# Shaping a nanobody against filamin

The nanobody studied here covers a patch of pancrustacean filamin made of several β-strands and their adjoining loops. This surface mixes exposed backbone, small hydrophobic side chains, aromatic rings and polar groups. All structures and outcomes below are model predictions, and experiments could tell a different story.

Filamin target: MKVYDVTAIKVKNVNNGTVGKPVVFLVETSQAGPGNLEVTVNGGRVPTSAQAQGQHTYAISFTPREAQNHTVELRFNGQDVPGSPFTCKHPFEC

Starting nanobody: QVQLQESGGGLVQAGGSLRLSCAASGSDLSYDLMGWYRQAPGKEREFVATISSGGSTNYADSVKGRFTISRDNAKNTVYLQMNSLKPEDTAVYYCAVQEFSGGRISNGPQYWGQGTQVTVSS

Numbering is sequential along each chain, not an antibody scheme. At the start, the nanobody's CDR3 loop runs along filamin's Gly35 to Val39 and reaches its Tyr58, while CDR2 and the framework meet filamin's Gln51 to Gln55.

Each step mutates the template, meaning the best design so far. Target residues are marked as filamin's; all others belong to the nanobody.

## Step 1

Asp32Asn + Gln98Asp + Gln110Arg: keep, cut, or indifferent? Cut; predicted binding worsens sharply.

The variant cannot be placed reliably. In the template, CDR3's Gln98 hydrogen-bonds to and rests against filamin's Tyr58, while Asp32 in CDR1 and Gln110 in CDR3 make no lasting contact. The shorter, charged aspartate may fail to reach that tyrosine.

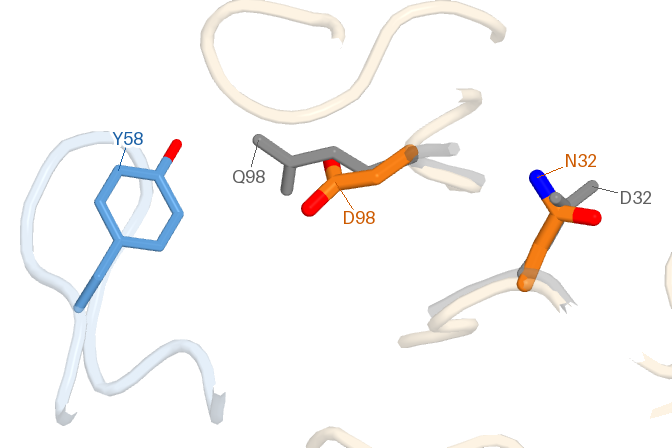
Gln98Asp and Asp32Asn, overlaid on the template's pose near filamin's Tyr58, with old side chains gray, new ones orange and target residues blue. The close-ups each come from a single predicted structure, whose polar contacts are dashed; only those that persist from model to model count as bonds in the text.

## Step 2

Would ordering Gln98Ile + Ile105Lys + Pro109Tyr give a better binder? No, a much worse one is predicted.

No dependable pose emerges from these CDR3 changes. Isoleucine cannot supply Gln98's hydrogen bond, and lysine brings charge where Ile105 nestles against filamin's Leu37 and Tyr58. Either could hurt. Pro109 only grazes filamin's Gln55.

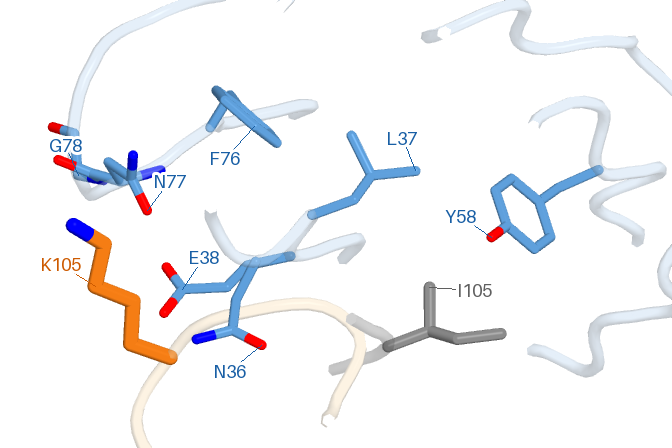
Ile105Lys, overlaid on the template's pose near filamin's Leu37, Tyr58 and Phe76.

## Step 3

Does the Thr57Ser + Gly103Ile + Ile105Val variant hold filamin more tightly? Seemingly not; its modelled grip loosens greatly.

Its placement is uncertain. Gly103 and Ile105 pair backbone to backbone with filamin's Val39 and Leu37, like a neighbouring β-strand. Branching at 103 might disturb that pairing, and valine offers less hydrophobic surface at 105. CDR2's Thr57 has little contact to lose.

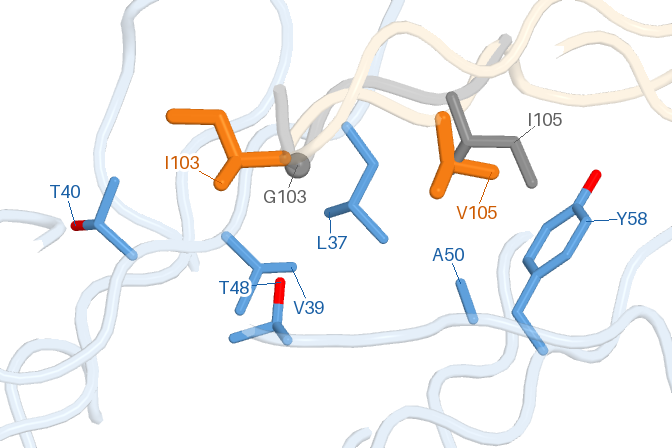
Ile105Val and Gly103Ile beside filamin's Leu37, Val39 and Tyr58.

## Step 4

What is the call on Leu33Pro + Gln98Asn + Gly103Tyr? Cut; expected binding falls steeply.

The model finds no convincing arrangement. Proline constrains CDR1 where Leu33 brushes filamin's Ala50 to Ala52, asparagine shortens the reach to filamin's Tyr58, and tyrosine adds bulk at the backbone pairing. These effects cannot be separated.

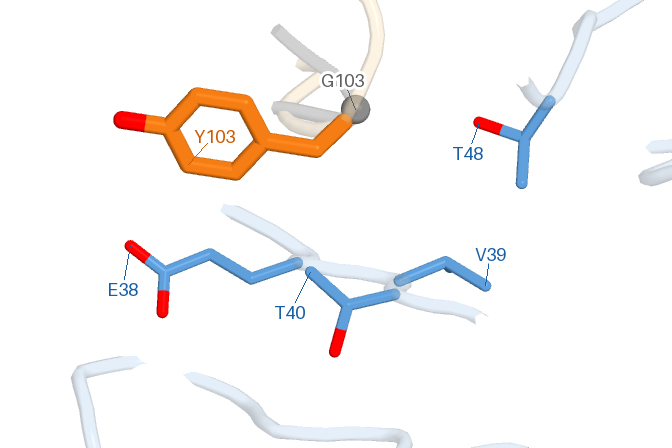
Gly103Tyr near filamin's Val39, Thr40 and Thr48.

## Step 5

Is Gly103Ser + Ile105Phe worth ordering? Yes, it is a better binder in the predictions and becomes the template.

Both backbone pairings survive. Phe105 retains filamin's Leu37 and Tyr58 and also reaches its Ala50 and Ile60, suggesting that the ring fills this hydrophobic patch more fully. Elsewhere, Glu99 gains a hydrogen bond to filamin's Asn36, while CDR2 loses some contacts.

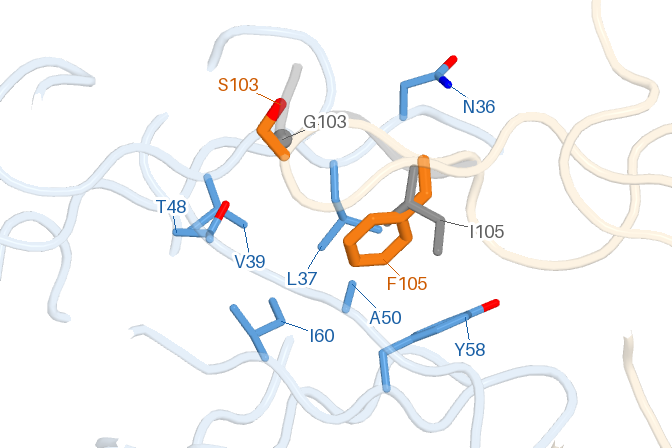
Ile105Phe and Gly103Ser among filamin's Leu37, Val39, Ala50, Tyr58 and Ile60.

## Step 6

Does Arg104Lys + Phe105Tyr tighten the hold? Apparently not; the computed grip is far looser.

Lys104 stays against filamin's Asn36 but loses arginine's salt bridge to its Glu38. Tyr105 keeps the backbone bond, yet trades packing against filamin's Leu37, Tyr58 and Ile60 for its Val39. The added hydroxyl may suit this hydrophobic patch poorly.

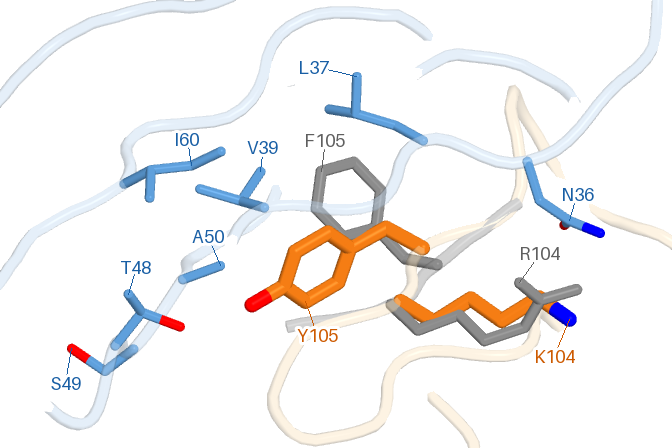
Phe105Tyr and Arg104Lys with filamin's Asn36, Leu37, Val39 and Ala50.

## Step 7

Should we keep or cut Phe105Leu + Asn107Asp? Cut; binding is predicted to be much worse.

The variant has no trustworthy pose. Leucine removes the ring at 105, and aspartate adds charge where Asn107 hydrogen-bonds to filamin's Thr29, Gly33, Gly35 and His56. This pair alone cannot show which change matters.

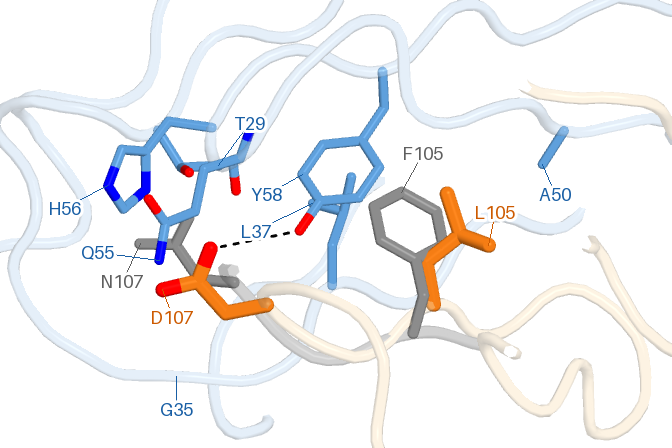
Asn107Asp and Phe105Leu near filamin's Thr29, Leu37, His56 and Tyr58.

## Step 8

Would Glu99Ile + Phe100Tyr + Arg104Asn deliver a better binder? No, a far weaker one is expected.

Where it would sit is unclear. These CDR3 mutations remove the side chains that hydrogen-bond to filamin's Asn36 and pair with its Glu38. They also add a hydroxyl where Phe100 covers filamin's Ala50 to Ala52 and Tyr58.

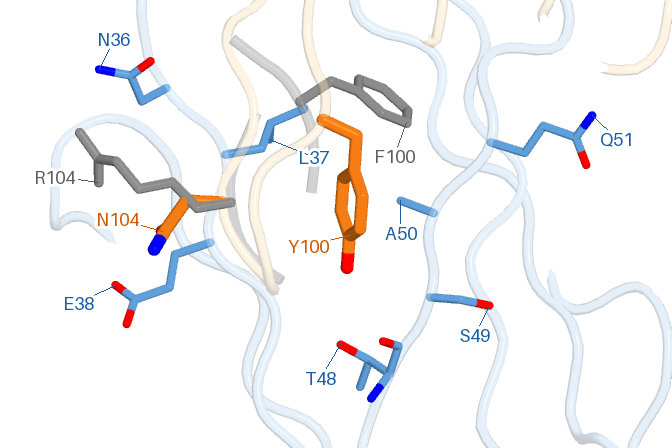
Phe100Tyr and Arg104Asn beside filamin's Asn36, Glu38, Ala50 and Gln51.

## Step 9

Does the Arg104Lys + Ser106Gly variant cling more tightly? It seems not; its predicted hold weakens markedly.

Lys104 only skims filamin's Leu37 and Glu38, and the salt bridge disappears again. Position 106 has scant contact before or after. Arginine's longer, broader tip may matter beyond its charge, though glycine could also make the loop floppier.

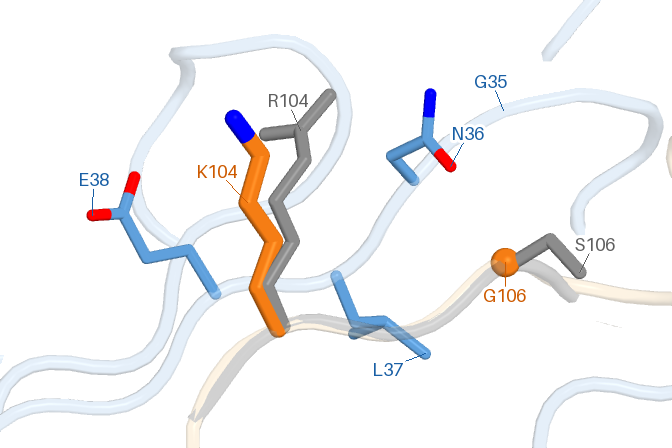
Arg104Lys and Ser106Gly along filamin's Gly35 to Glu38.

## Step 10

Gly102Arg + Phe105Leu: keep, cut, or indifferent? Cut; modelled binding drops a long way.

In CDR3, Arg102 simply preserves glycine's backbone bond to filamin's Thr48. Leu105 still meets filamin's Leu37 and Tyr58 but loses its Ala50 and Ile60. Both Leu105 variants fare badly, so leucine probably fits this patch less well.

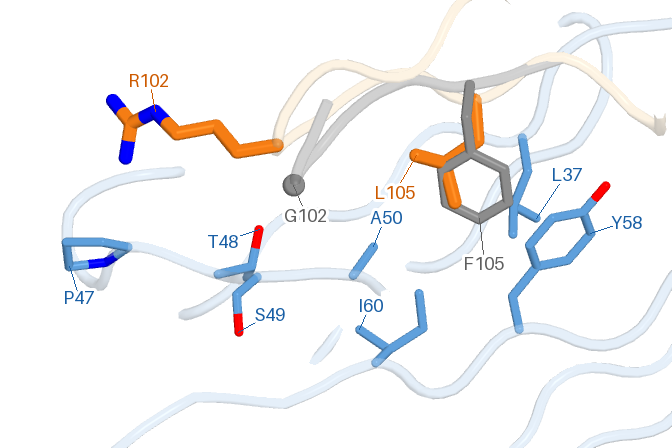
Phe105Leu and Gly102Arg near filamin's Leu37, Thr48, Ala50 and Tyr58.

## Step 11

Would ordering Ser103Arg + Asn107Thr be an upgrade? No, the prediction is a worse binder.

Arg103 maintains the backbone pairing. Thr107 still touches filamin's Thr29 and Phe76 but loses the hydrogen bonds to its Thr29 and His56, while Gln98 loses its bond to filamin's Tyr58. The shorter threonine may serve this polar network less well.

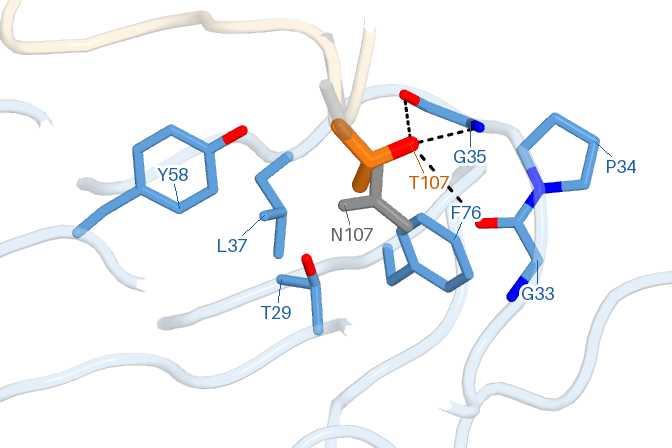
Asn107Thr among filamin's Thr29, Gly33, Gly35, Tyr58 and Phe76.

## Step 12

Does Phe100Val + Ser106Trp + Asn107Asp strengthen the grip? Seemingly yes; predicted binding improves, and this becomes the template.

The pose shifts. Trp106 spreads over filamin's Pro34, Gly35 and Asn36, a stretch serine hardly reaches, plausibly burying more surface. Asp107 hydrogen-bonds to filamin's Thr29, His56 and Tyr58, so aspartate is acceptable here despite step 7. The smaller Val100 retains filamin's Ala50 and Tyr58, and framework Tyr37 gains a hydrogen bond to filamin's Gln55. No single mutation can claim the gain.

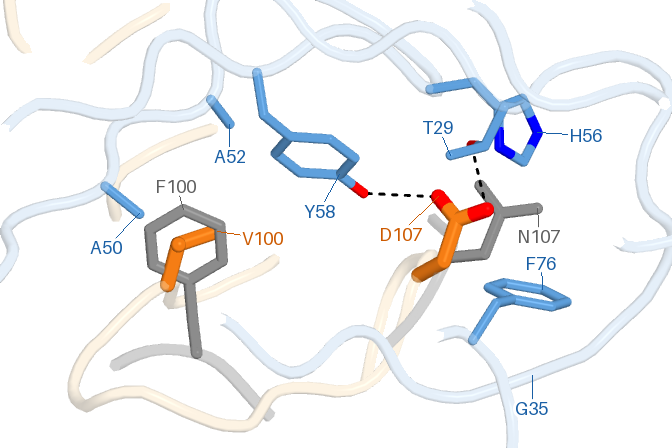
Asn107Asp and Phe100Val with filamin's Thr29, Ala50, His56 and Tyr58.

## Step 13

What is the verdict on Phe105Ile + Trp106Ser? Cut; computed binding worsens greatly.

Ile105 keeps phenylalanine's contacts and adds filamin's Ile60, so its contacts do not explain the drop. Ser106 hydrogen-bonds to filamin's Asn36 but gives up tryptophan's broad coverage, which looks the likelier cost.

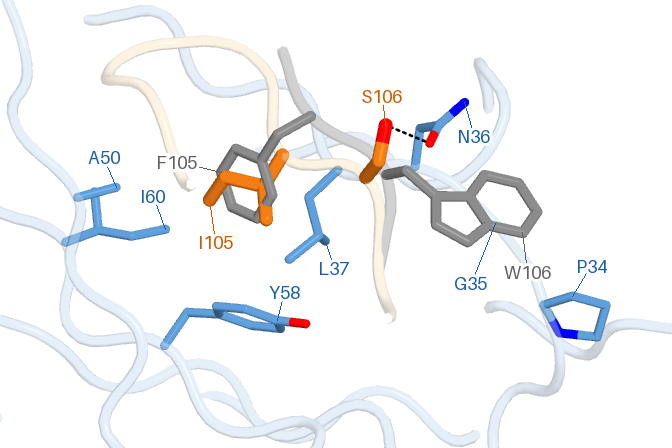
Phe105Ile and Trp106Ser against filamin's Pro34 to Leu37 and Tyr58.

## Step 14

Would Tyr31Ile + Ser56Arg + Ser103Gly make a better binder? Yes, a better one is predicted, and it takes over as the template.

In CDR2, Arg56 lies against and hydrogen-bonds to filamin's Gln53, which the short serine only grazes. Gly103 keeps its pairing with filamin's Val39 and adds a backbone bond to its Thr48. Either could help. CDR1's position 31 has no lasting contact before or after.

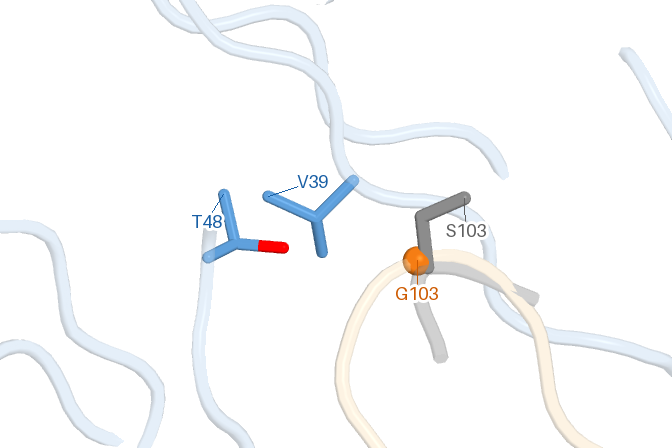
Ser103Gly beside filamin's Val39 and Thr48.

## Step 15

On this template, does Phe105Ile + Trp106Ser hold on more tightly? Seemingly not; the modelled grip loosens.

Ile105 again fills the hydrophobic patch, while Ser106 swaps packing along filamin's Pro34 to Asn36 for hydrogen bonding. Neighbouring Arg104 and Asp107 also lose packing, so tryptophan may help seat the loop.

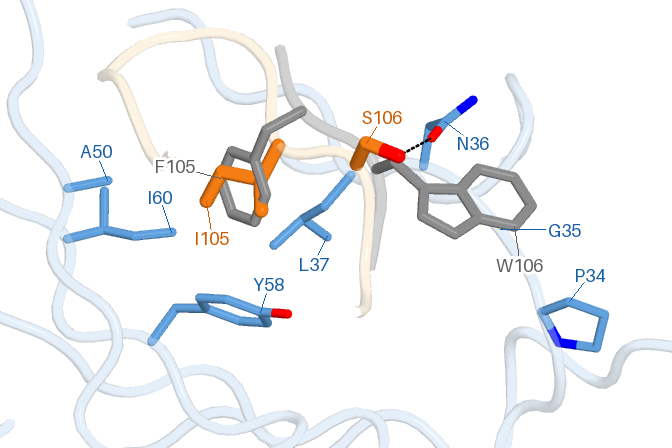
Phe105Ile and Trp106Ser near filamin's Pro34, Asn36, Leu37 and Ile60.

## Step 16

Keep or cut Val100Phe + Trp106Ser? Cut; expected binding is far worse.

The variant cannot be positioned with confidence. Phenylalanine might crowd the spot where Val100 meets filamin's Ala50, Gln51 and Tyr58, although earlier templates accommodate it. Losing Trp106 is the change shared with steps 13 and 15.

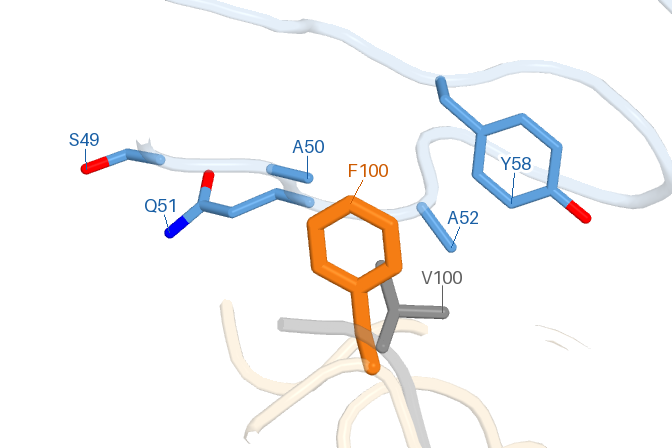
Val100Phe, overlaid on the template's pose near filamin's Ala50, Gln51 and Tyr58.

## What filamin wants from a binder

The best design comes from step 14. It differs from the start by Tyr31Ile + Ser56Arg + Phe100Val + Ile105Phe + Ser106Trp + Asn107Asp, and is predicted to bind far better, with a confidently modelled interface.

Final nanobody: QVQLQESGGGLVQAGGSLRLSCAASGSDLSIDLMGWYRQAPGKEREFVATISSGGRTNYADSVKGRFTISRDNAKNTVYLQMNSLKPEDTAVYYCAVQEVSGGRFWDGPQYWGQGTQVTVSS

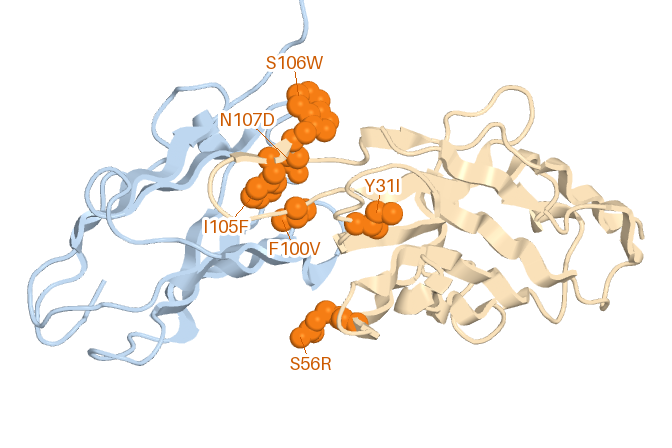
The final complex, with filamin pale blue, the nanobody pale orange and side chains that differ from the start as orange spheres.

The predictions favor a CDR3 whose backbone pairs with filamin's Val39, Leu37 and Gly35 through positions 103, 105 and 107. They prefer glycine or serine at 103, arginine at 104 beside filamin's Glu38, phenylalanine at 105 against its Leu37, Ala50 and Tyr58, and tryptophan at 106 over its Pro34 to Asn36. At 107, aspartate or asparagine supplies hydrogen bonds to filamin's Thr29 and His56.

Around this core, they favor Gln98 bonding to filamin's Tyr58, a hydrophobic residue such as valine at 100, and Arg56 reaching filamin's Gln53. Framework Tyr37 and Phe47 cover filamin's Gln55.

They disfavor replacing Gln98 or Arg104, bulk at 103, leucine or polar groups at 105, and reverting Trp106 to serine. Because every step combines mutations, these single-position preferences remain inferences.